# Shaping a minibinder against an HK97 gp10 family phage protein

The surface this binder covers is a long, largely hydrophobic stretch of helices, bordered by an exposed strand edge and scattered polar side chains. It belongs to an HK97 gp10 family phage protein from Methanobrevibacter. All structures and binding outcomes described here come from computation, and none has been measured.

The target sequence, which may be one domain of the protein: MVKINITVDASAYKNISEKLPEIKRKGLSLTGQEMLKNLGLNSPVDHGLLRQWYFANTTPEEIEIRTPAKYAALVNDGTGIYNGGKIIKPKTGKALRFLPGKKWTGPVSKDGYVYLKHSKGQKGQHFVEKSIKQTSTKLEDIFIKVVNEVTG

The starting binder, 72 residues long: MEEKIKELEEEAKEIKKLIKELKKEIEKDWIEKAKKNGYPFIIPELFLILAELYAKLYLVEKEIEKLKKEMQ

Predicted structure:
Amino acid sequence: MVKINITVDASAYKNISEKLPEIKRKGLSLTGQEMLKNLGLNSPVDHGLLRQWYFANTTPEEIEIRTPAKYAALVNDGTGIYNGGKIIKPKTGKALRFLPGKKWTGPVSKDGYVYLKHSKGQKGQHFVEKSIKQTSTKLEDIFIKVVNEVTG
Amino acid sequence: MEEKIKELEEEAKEIKKLIKELKKEIEKDWIEKAKKNGYPFIIPELFLILAELYAKLYLVEKEIEKLKKEMQ
Repeated sequence: MVKINITVDASAYKNISEKLPEIKRKGLSLTGQEMLKNLGLNSPVDHGLLRQWYFANTTPEEIEIRTPAKYAALVNDGTGIYNGGKIIKPKTGKALRFLPGKKWTGPVSKDGYVYLKHSKGQKGQHFVEKSIKQTSTKLEDIFIKVVNEVTG
Repeated sequence: MEEKIKELEEEAKEIKKLIKELKKEIEKDWIEKAKKNGYPFIIPELFLILAELYAKLYLVEKEIEKLKKEMQ
């Protein structure tokens, strides 16, 4: 815990100090809700499962947000040469198999899948970083509101 | 009374500086934890420090407001 020095009256500080757990809890809750909103808005439209964000493993000091889409890191960070890696090759089959995004302009098989012998990968969309920055811009409004509610 | 108000205003300014710096660290920590956890996402603990800074700022600004009212 970082010590905070206050020059104001000691009894006023004691009162607000006793309420810090509530301020932290409410601030984290509202911040988590804002992040959930921004992740939903910023997640790629053609990845419906990826847009389903939810709270998991929350505590008063920490809130975890997850998506059921296990490929979220790949979409956000990119793959292959776009994420500092190598050209992507099939591991066990004759071709890579994937569902195309809305920006895909190449051929698509009758089953709706794209088949390639190798791929440079995908550019990362970095929607998590965007969501963090958007949420960060709201922190002042969130915490001023919470402090006013808890102490007012 | 004016001297105390000026001292409190400078303290509020210093707290606002610390908040600005902390928000930058929160963004960095958020991104690092998100990447570490494979994008199940975790809100950083630095928010506890942020709550304390905003609480301190509230007290300082409220005291300034009170003292300015008493001067009228």

The binder presents two helices, with loops and a short strand between them. Each variant is made from the best design so far, called the parent, and compared with it.

## Lys56→Asn

Does it matter if Lys56, on the binder's second helix, becomes a shorter, uncharged asparagine? The mutation is predicted to be neutral, and the parent stays. Lysine lies against the target's Ile4 and Ile6, while asparagine keeps only Ile6. Neither the charge nor the extra reach appears important.

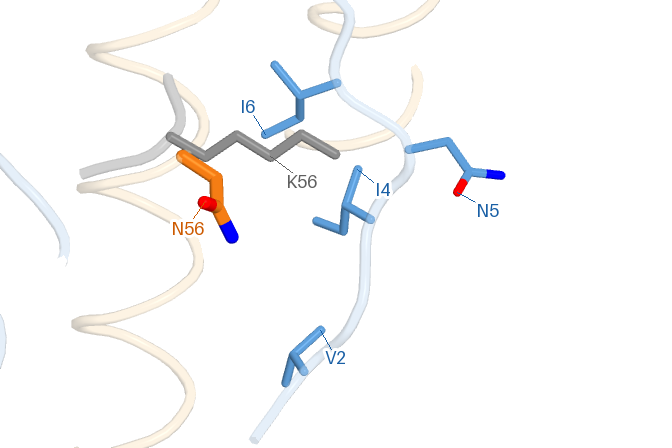
Lys56→Asn, with the old side chain in gray, the new one in orange, and target residues Val2, Ile4, Asn5 and Ile6 in blue. Here and below, any dashes link polar atoms that lie close in one sampled model; the text follows the consensus of the predictions, so the two can differ.

## Leu18→Glu and Trp30→Val

What happens when the first helix takes both Leu18→Glu and Trp30→Val? This variant outperforms the parent in silico and replaces it. Binder Leu18 has no steady contact with the target, and glutamate only grazes target Val2, Lys3 and Ile4. Tryptophan touches target Thr31, Met35, Ile132 and Thr135, of which valine retains just Ile132. These contacts do not readily explain the gain, and neither mutation can take the credit alone.

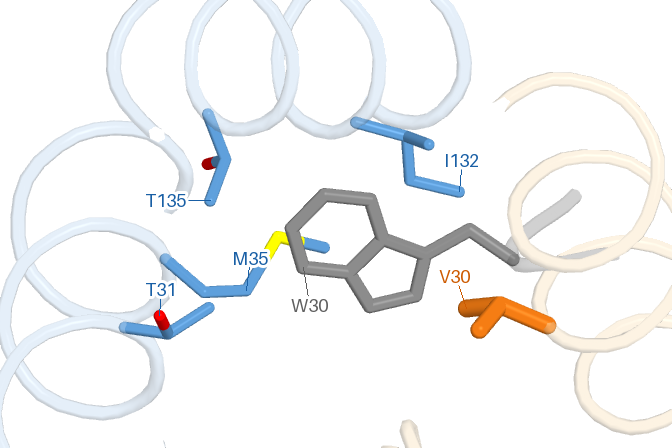
Trp30→Val beside target Thr31, Met35, Ile132 and Thr135.

## Pro44→Asp

How does the loop after the binder's strand respond to Pro44→Asp? The mutation is predicted to stabilize the complex and is carried forward. Proline only brushes target Glu61, whereas aspartate rests against target Glu62, bringing like charges together. That should be unfavorable, so the benefit may come from relaxing proline's backbone constraint. Consistent with this, binder Leu48 gains contact with target Leu28, and binder Leu50 with target Leu139 and Phe143.

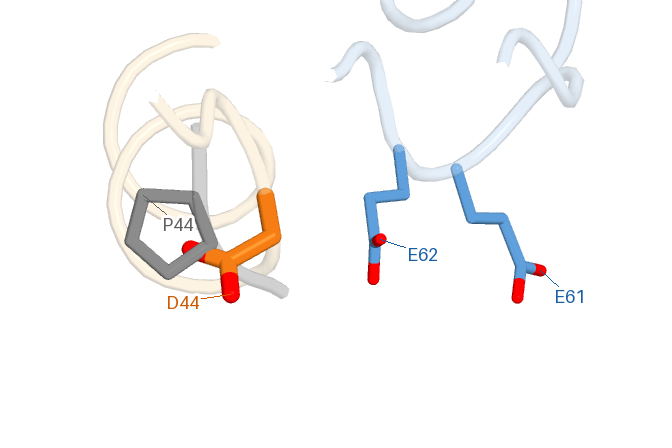
Pro44→Asp near target Glu61 and Glu62.

## Val30→Trp

What if Val30→Trp puts the large ring back? The reversal is predicted to be neutral, so valine stays. Tryptophan reaches target Thr31 and Thr135 as well as Ile132, but binder Phe41 loses contact with target Leu39, Trp53 and Val128, possibly offsetting this. The tie hints that binder Glu18 contributes to the earlier paired gain, though it is never tested alone.

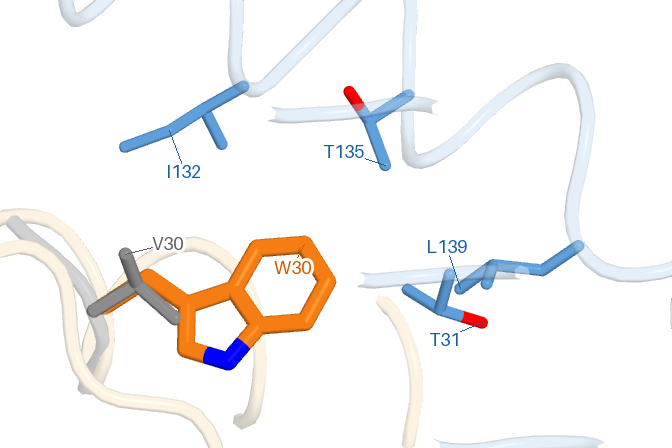
Val30→Trp among target Thr31, Ile132, Thr135 and Leu139.

## Tyr39→Ile

What does Tyr39→Ile do in the loop before the strand? It is predicted to destabilize the complex severely and is dropped. Tyrosine nestles against target Ala72, Ala73, Asn76 and Val128, and hydrogen-bonds to Asn76 and Asp77. Isoleucine touches target Trp53 and the alanines, but its side chain cannot form hydrogen bonds. The salt bridge from binder Lys35 to target Glu129 also disappears. This site seems to need the ring's reach and its polar tip.

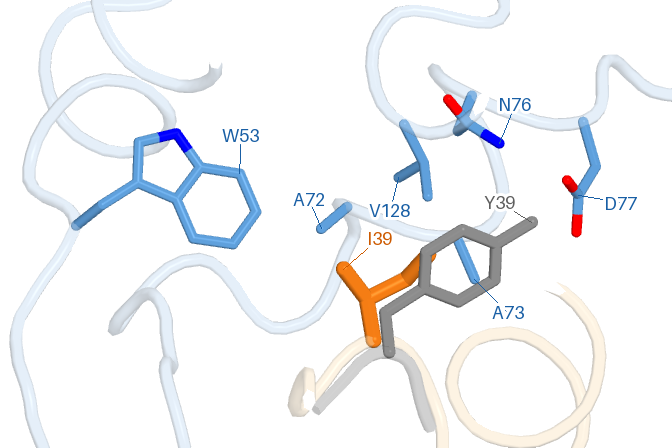
Tyr39→Ile with target Trp53, Ala72, Ala73, Asn76, Asp77 and Val128.

## Lys35→Arg and Lys56→Ile

Do Lys35→Arg and Lys56→Ile, one on each helix, shift the balance? Together they are predicted to be neutral, and neither is kept. Arginine preserves the positive charge and the salt bridge to target Glu129. Isoleucine meets target Ile6 where the parent's lysine meets Ile4. Binder Tyr39 loses its hydrogen bond to target Asn76, with no evident net cost.

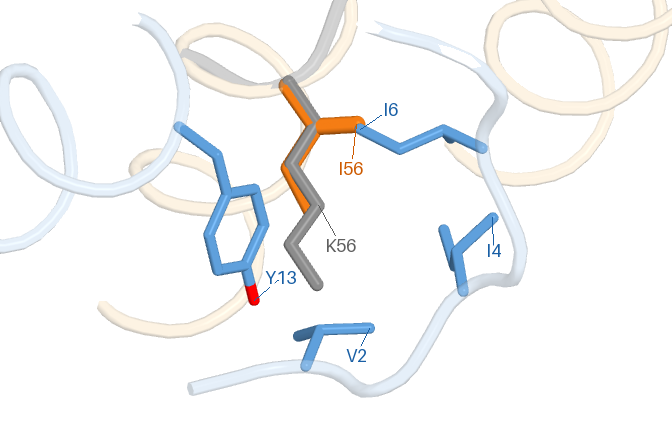
Lys56→Ile near target Val2, Ile4, Ile6 and Tyr13.

## Leu59→Tyr

What comes of adding an aromatic ring to the second helix with Leu59→Tyr? The variant roughly matches the parent in silico, and leucine remains. Leucine sits against target Ala12, Tyr13 and Ile16, while tyrosine keeps Ala12 and Ile16. The larger side chain finds no new steady partner, which may be why it adds nothing.

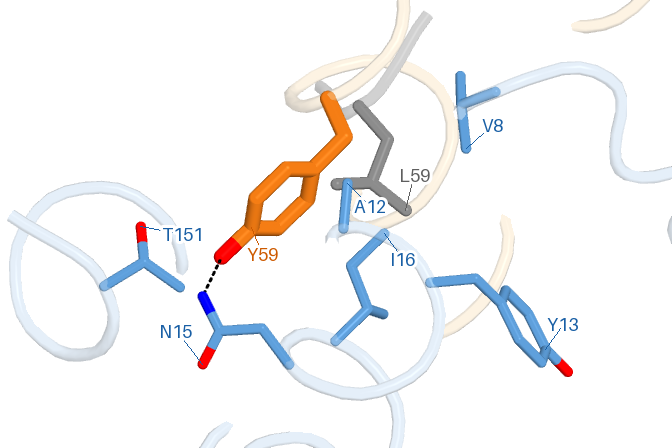
Leu59→Tyr with nearby target residues, including Ala12, Tyr13 and Ile16.

## Glu11→Ile

How does Glu11→Ile fare, trading a charge on the first helix for a hydrophobic group? It is predicted to be deleterious and is set aside. In the parent, glutamate only skims target Ile4, Asn5 and Ile6, whereas isoleucine settles against Thr7. Elsewhere, binder Ile43, Leu48 and Leu50 lose contact with target Thr31, Leu28 and Leu139, respectively. A new contact at the rim may not repay that disturbance at the center.

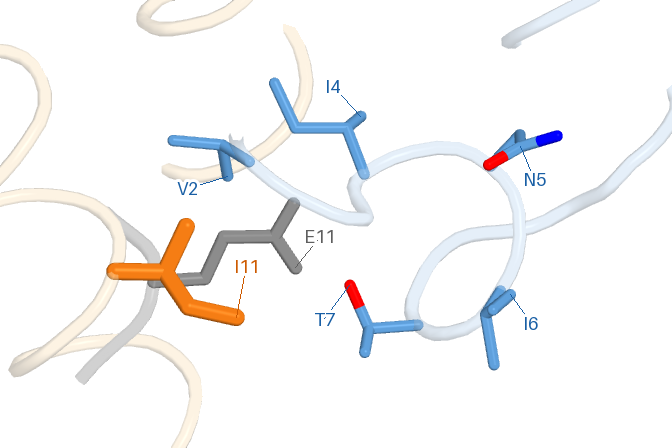
Glu11→Ile alongside target Val2, Ile4, Asn5, Ile6 and Thr7.

## Ala55→Leu

What follows when Ala55→Leu enlarges a small side chain facing the target? The variant underperforms by a wide margin in silico, so alanine stays. Alanine touches target Ile16, and leucine extends to Leu20 and Ile23 too. However, binder Leu48 loses target Leu28, and binder Leu59 loses target Ala12. The added bulk plausibly wedges the second helix out of its preferred position.

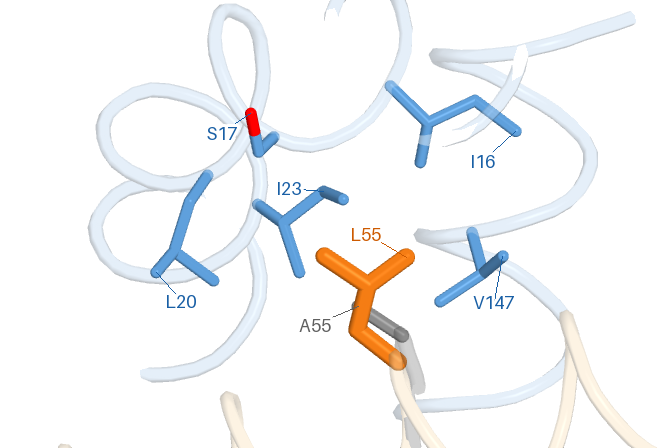
Ala55→Leu facing target residues that include Ile16, Leu20 and Ile23.

## Glu52→His

One helical turn earlier, what is the effect of Glu52→His? It is predicted to be strongly deleterious, and the parent stands. Glutamate lies along target Leu20 and Lys24 and forms a salt bridge with that lysine. Histidine, usually uncharged, keeps only Leu20. Losing the charge pair is the likeliest cause, although binder Leu48 also slips away from target Leu28 and Glu61.

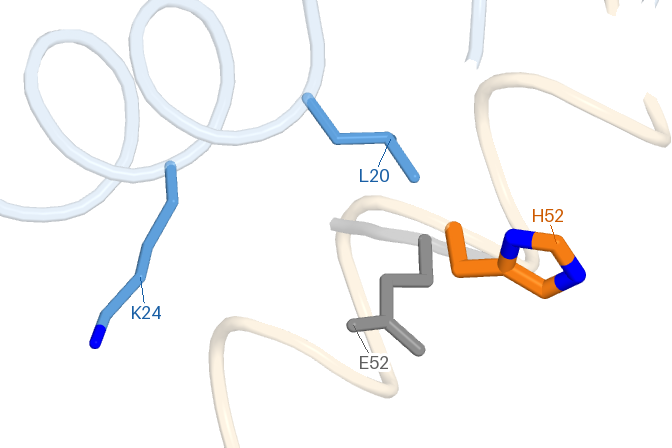
Glu52→His next to target Leu20 and Lys24.

## Lys56→Tyr

Does an aromatic replacement, Lys56→Tyr, make a difference? It is predicted to be neutral and is not retained. The side chain exchanges contact with target Ile4 for Tyr13. With asparagine and isoleucine also tolerated, the latter in a paired variant, this binder position appears permissive.

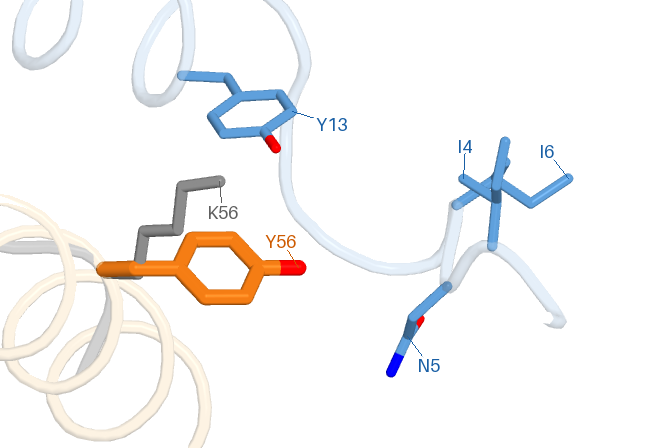
Lys56→Tyr with target Ile4, Asn5, Ile6 and Tyr13.

## Ile43→Tyr

How does the binder's strand take Ile43→Tyr? The variant runs about level with the parent in silico, so isoleucine is kept. Both residues touch target Thr31 and make a backbone hydrogen bond with Ile63, and tyrosine also reaches Met35. Strand pairing uses main-chain atoms, which may explain why such different side chains serve equally well.

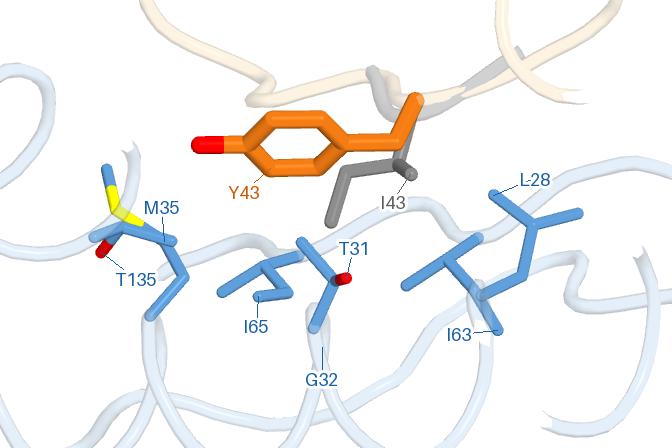
Ile43→Tyr amid target residues including Thr31, Met35 and Ile63.

## Leu48→Phe and Glu63→Met

What results from combining Leu48→Phe and Glu63→Met on the second helix? The pair is predicted to destabilize the complex and is discarded. Phenylalanine meets the same target residues as leucine: Lys24, Leu28 and Glu61. Methionine, like the glutamate it replaces, hardly reaches target Val8. Binder Leu50 loses target Leu139 and Phe143, but this variant alone cannot show which mutation is responsible.

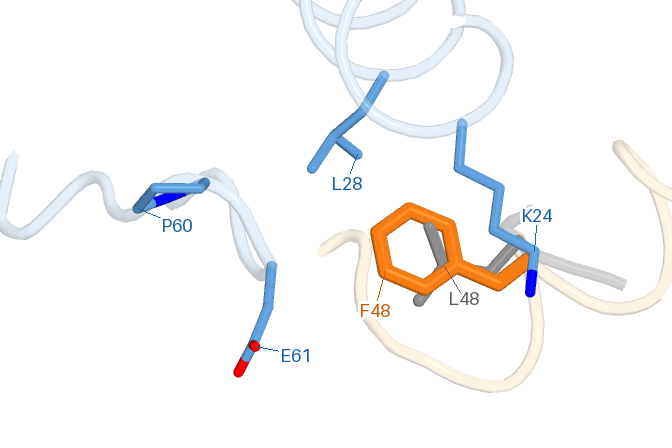
Leu48→Phe in the paired variant, with target Lys24, Leu28, Pro60 and Glu61.

## Leu48→Phe

And what does Leu48→Phe do by itself? It also underperforms in silico, so leucine stays. The side chain again keeps its target neighbors, and binder Leu50 again parts from target Leu139 and Phe143. The ring is therefore enough to incur a penalty, perhaps because accommodating it shifts the helix and loosens nearby packing.

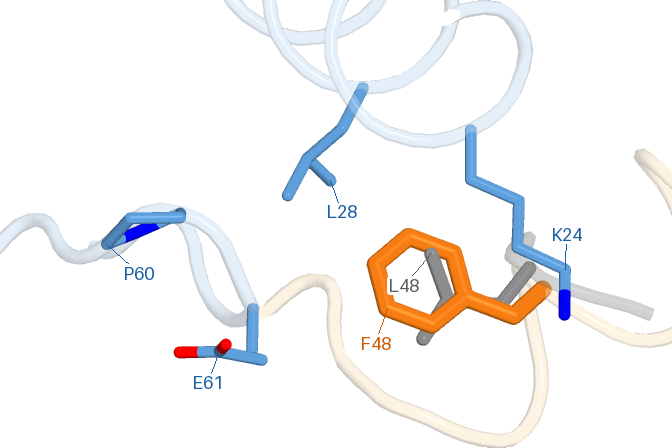
Leu48→Phe alone, with target Lys24, Leu28, Pro60 and Glu61.

## Leu59→Ala

What happens when Leu59→Ala trims a side chain to a methyl group? The mutation is predicted to be neutral, and the parent is unchanged. Leucine's contacts with target Ala12, Tyr13 and Ile16 give way to glancing ones with Val8 and Ile16. Binder Tyr58 gains a hydrogen bond to target Asn148, which might compensate. Since tyrosine is tolerated too, position 59 may simply contribute little.

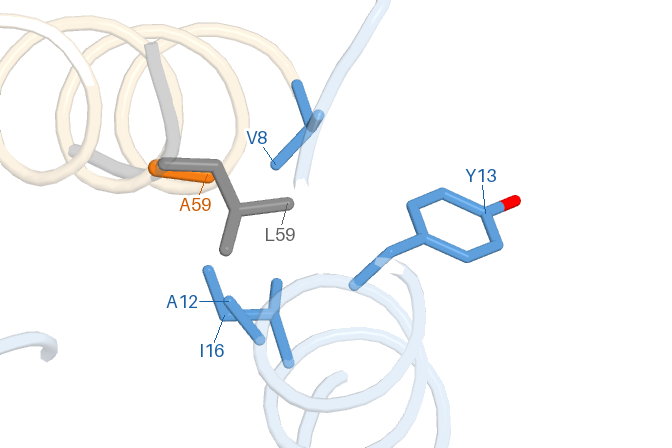
Leu59→Ala opposite target Val8, Ala12, Tyr13 and Ile16.

## Phe41→Ile

How does Phe41→Ile, replacing a ring with a branched side chain in the strand, compare? It is predicted to be beneficial and becomes part of the parent. Isoleucine keeps the contacts with target Met35, Leu39 and Trp53 and the backbone hydrogen bond to Ile65, while giving up Val128 and Ile132. Binder Tyr39 now rests against target Asp77, and binder Ile43 reaches target Met35. Isoleucine's preference for strands and its smaller size may help this whole segment settle.

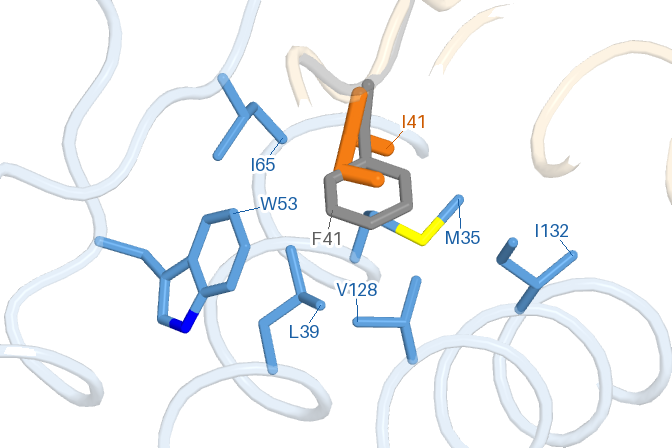
Phe41→Ile with target Met35, Leu39, Trp53, Ile65, Val128 and Ile132.

## What the target wants from a binder

The best design carries Leu18→Glu, Trp30→Val, Pro44→Asp and Phe41→Ile, and it far outperforms the starting binder in silico, with a confidently predicted interface.

Its sequence: MEEKIKELEEEAKEIKKEIKELKKEIEKDVIEKAKKNGYPIIIDELFLILAELYAKLYLVEKEIEKLKKEMQ

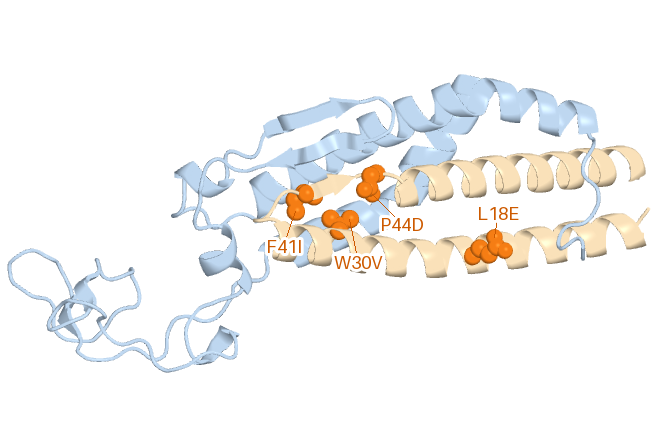
The final complex, with the target in pale blue, the binder in pale orange, and side chains that differ from the start as orange spheres.

The predictions favor a short binder strand whose positions 41 and 43 pair with the backbone of target Ile65 and Ile63. Isoleucine is preferred over phenylalanine at 41, while 43 accepts isoleucine or tyrosine. In the binder's flanking loops, they favor aspartate over proline at 44, and tyrosine at 39 to hydrogen-bond with target Asn76 and Asp77.

Along the binder's second helix, they favor leucine at 48, a small alanine at 55, and glutamate at 52 to pair with target Lys24. Binder Phe47, Leu50 and Tyr54 cover the hydrophobic patch around target Leu139 and Phe143, though no variant tests them directly. Binder positions 30, 56 and 59 tolerate varied side chains, and either lysine or arginine at 35 pairs with target Glu129.

The changes to avoid, on these predictions, are above all isoleucine at binder position 39, histidine at 52 and leucine at 55, followed by phenylalanine at 48 and isoleucine at 11. Added hydrophobic bulk brings no computed gain in these variants, and the favored designs keep their polar anchors and use side chains that fit the available space.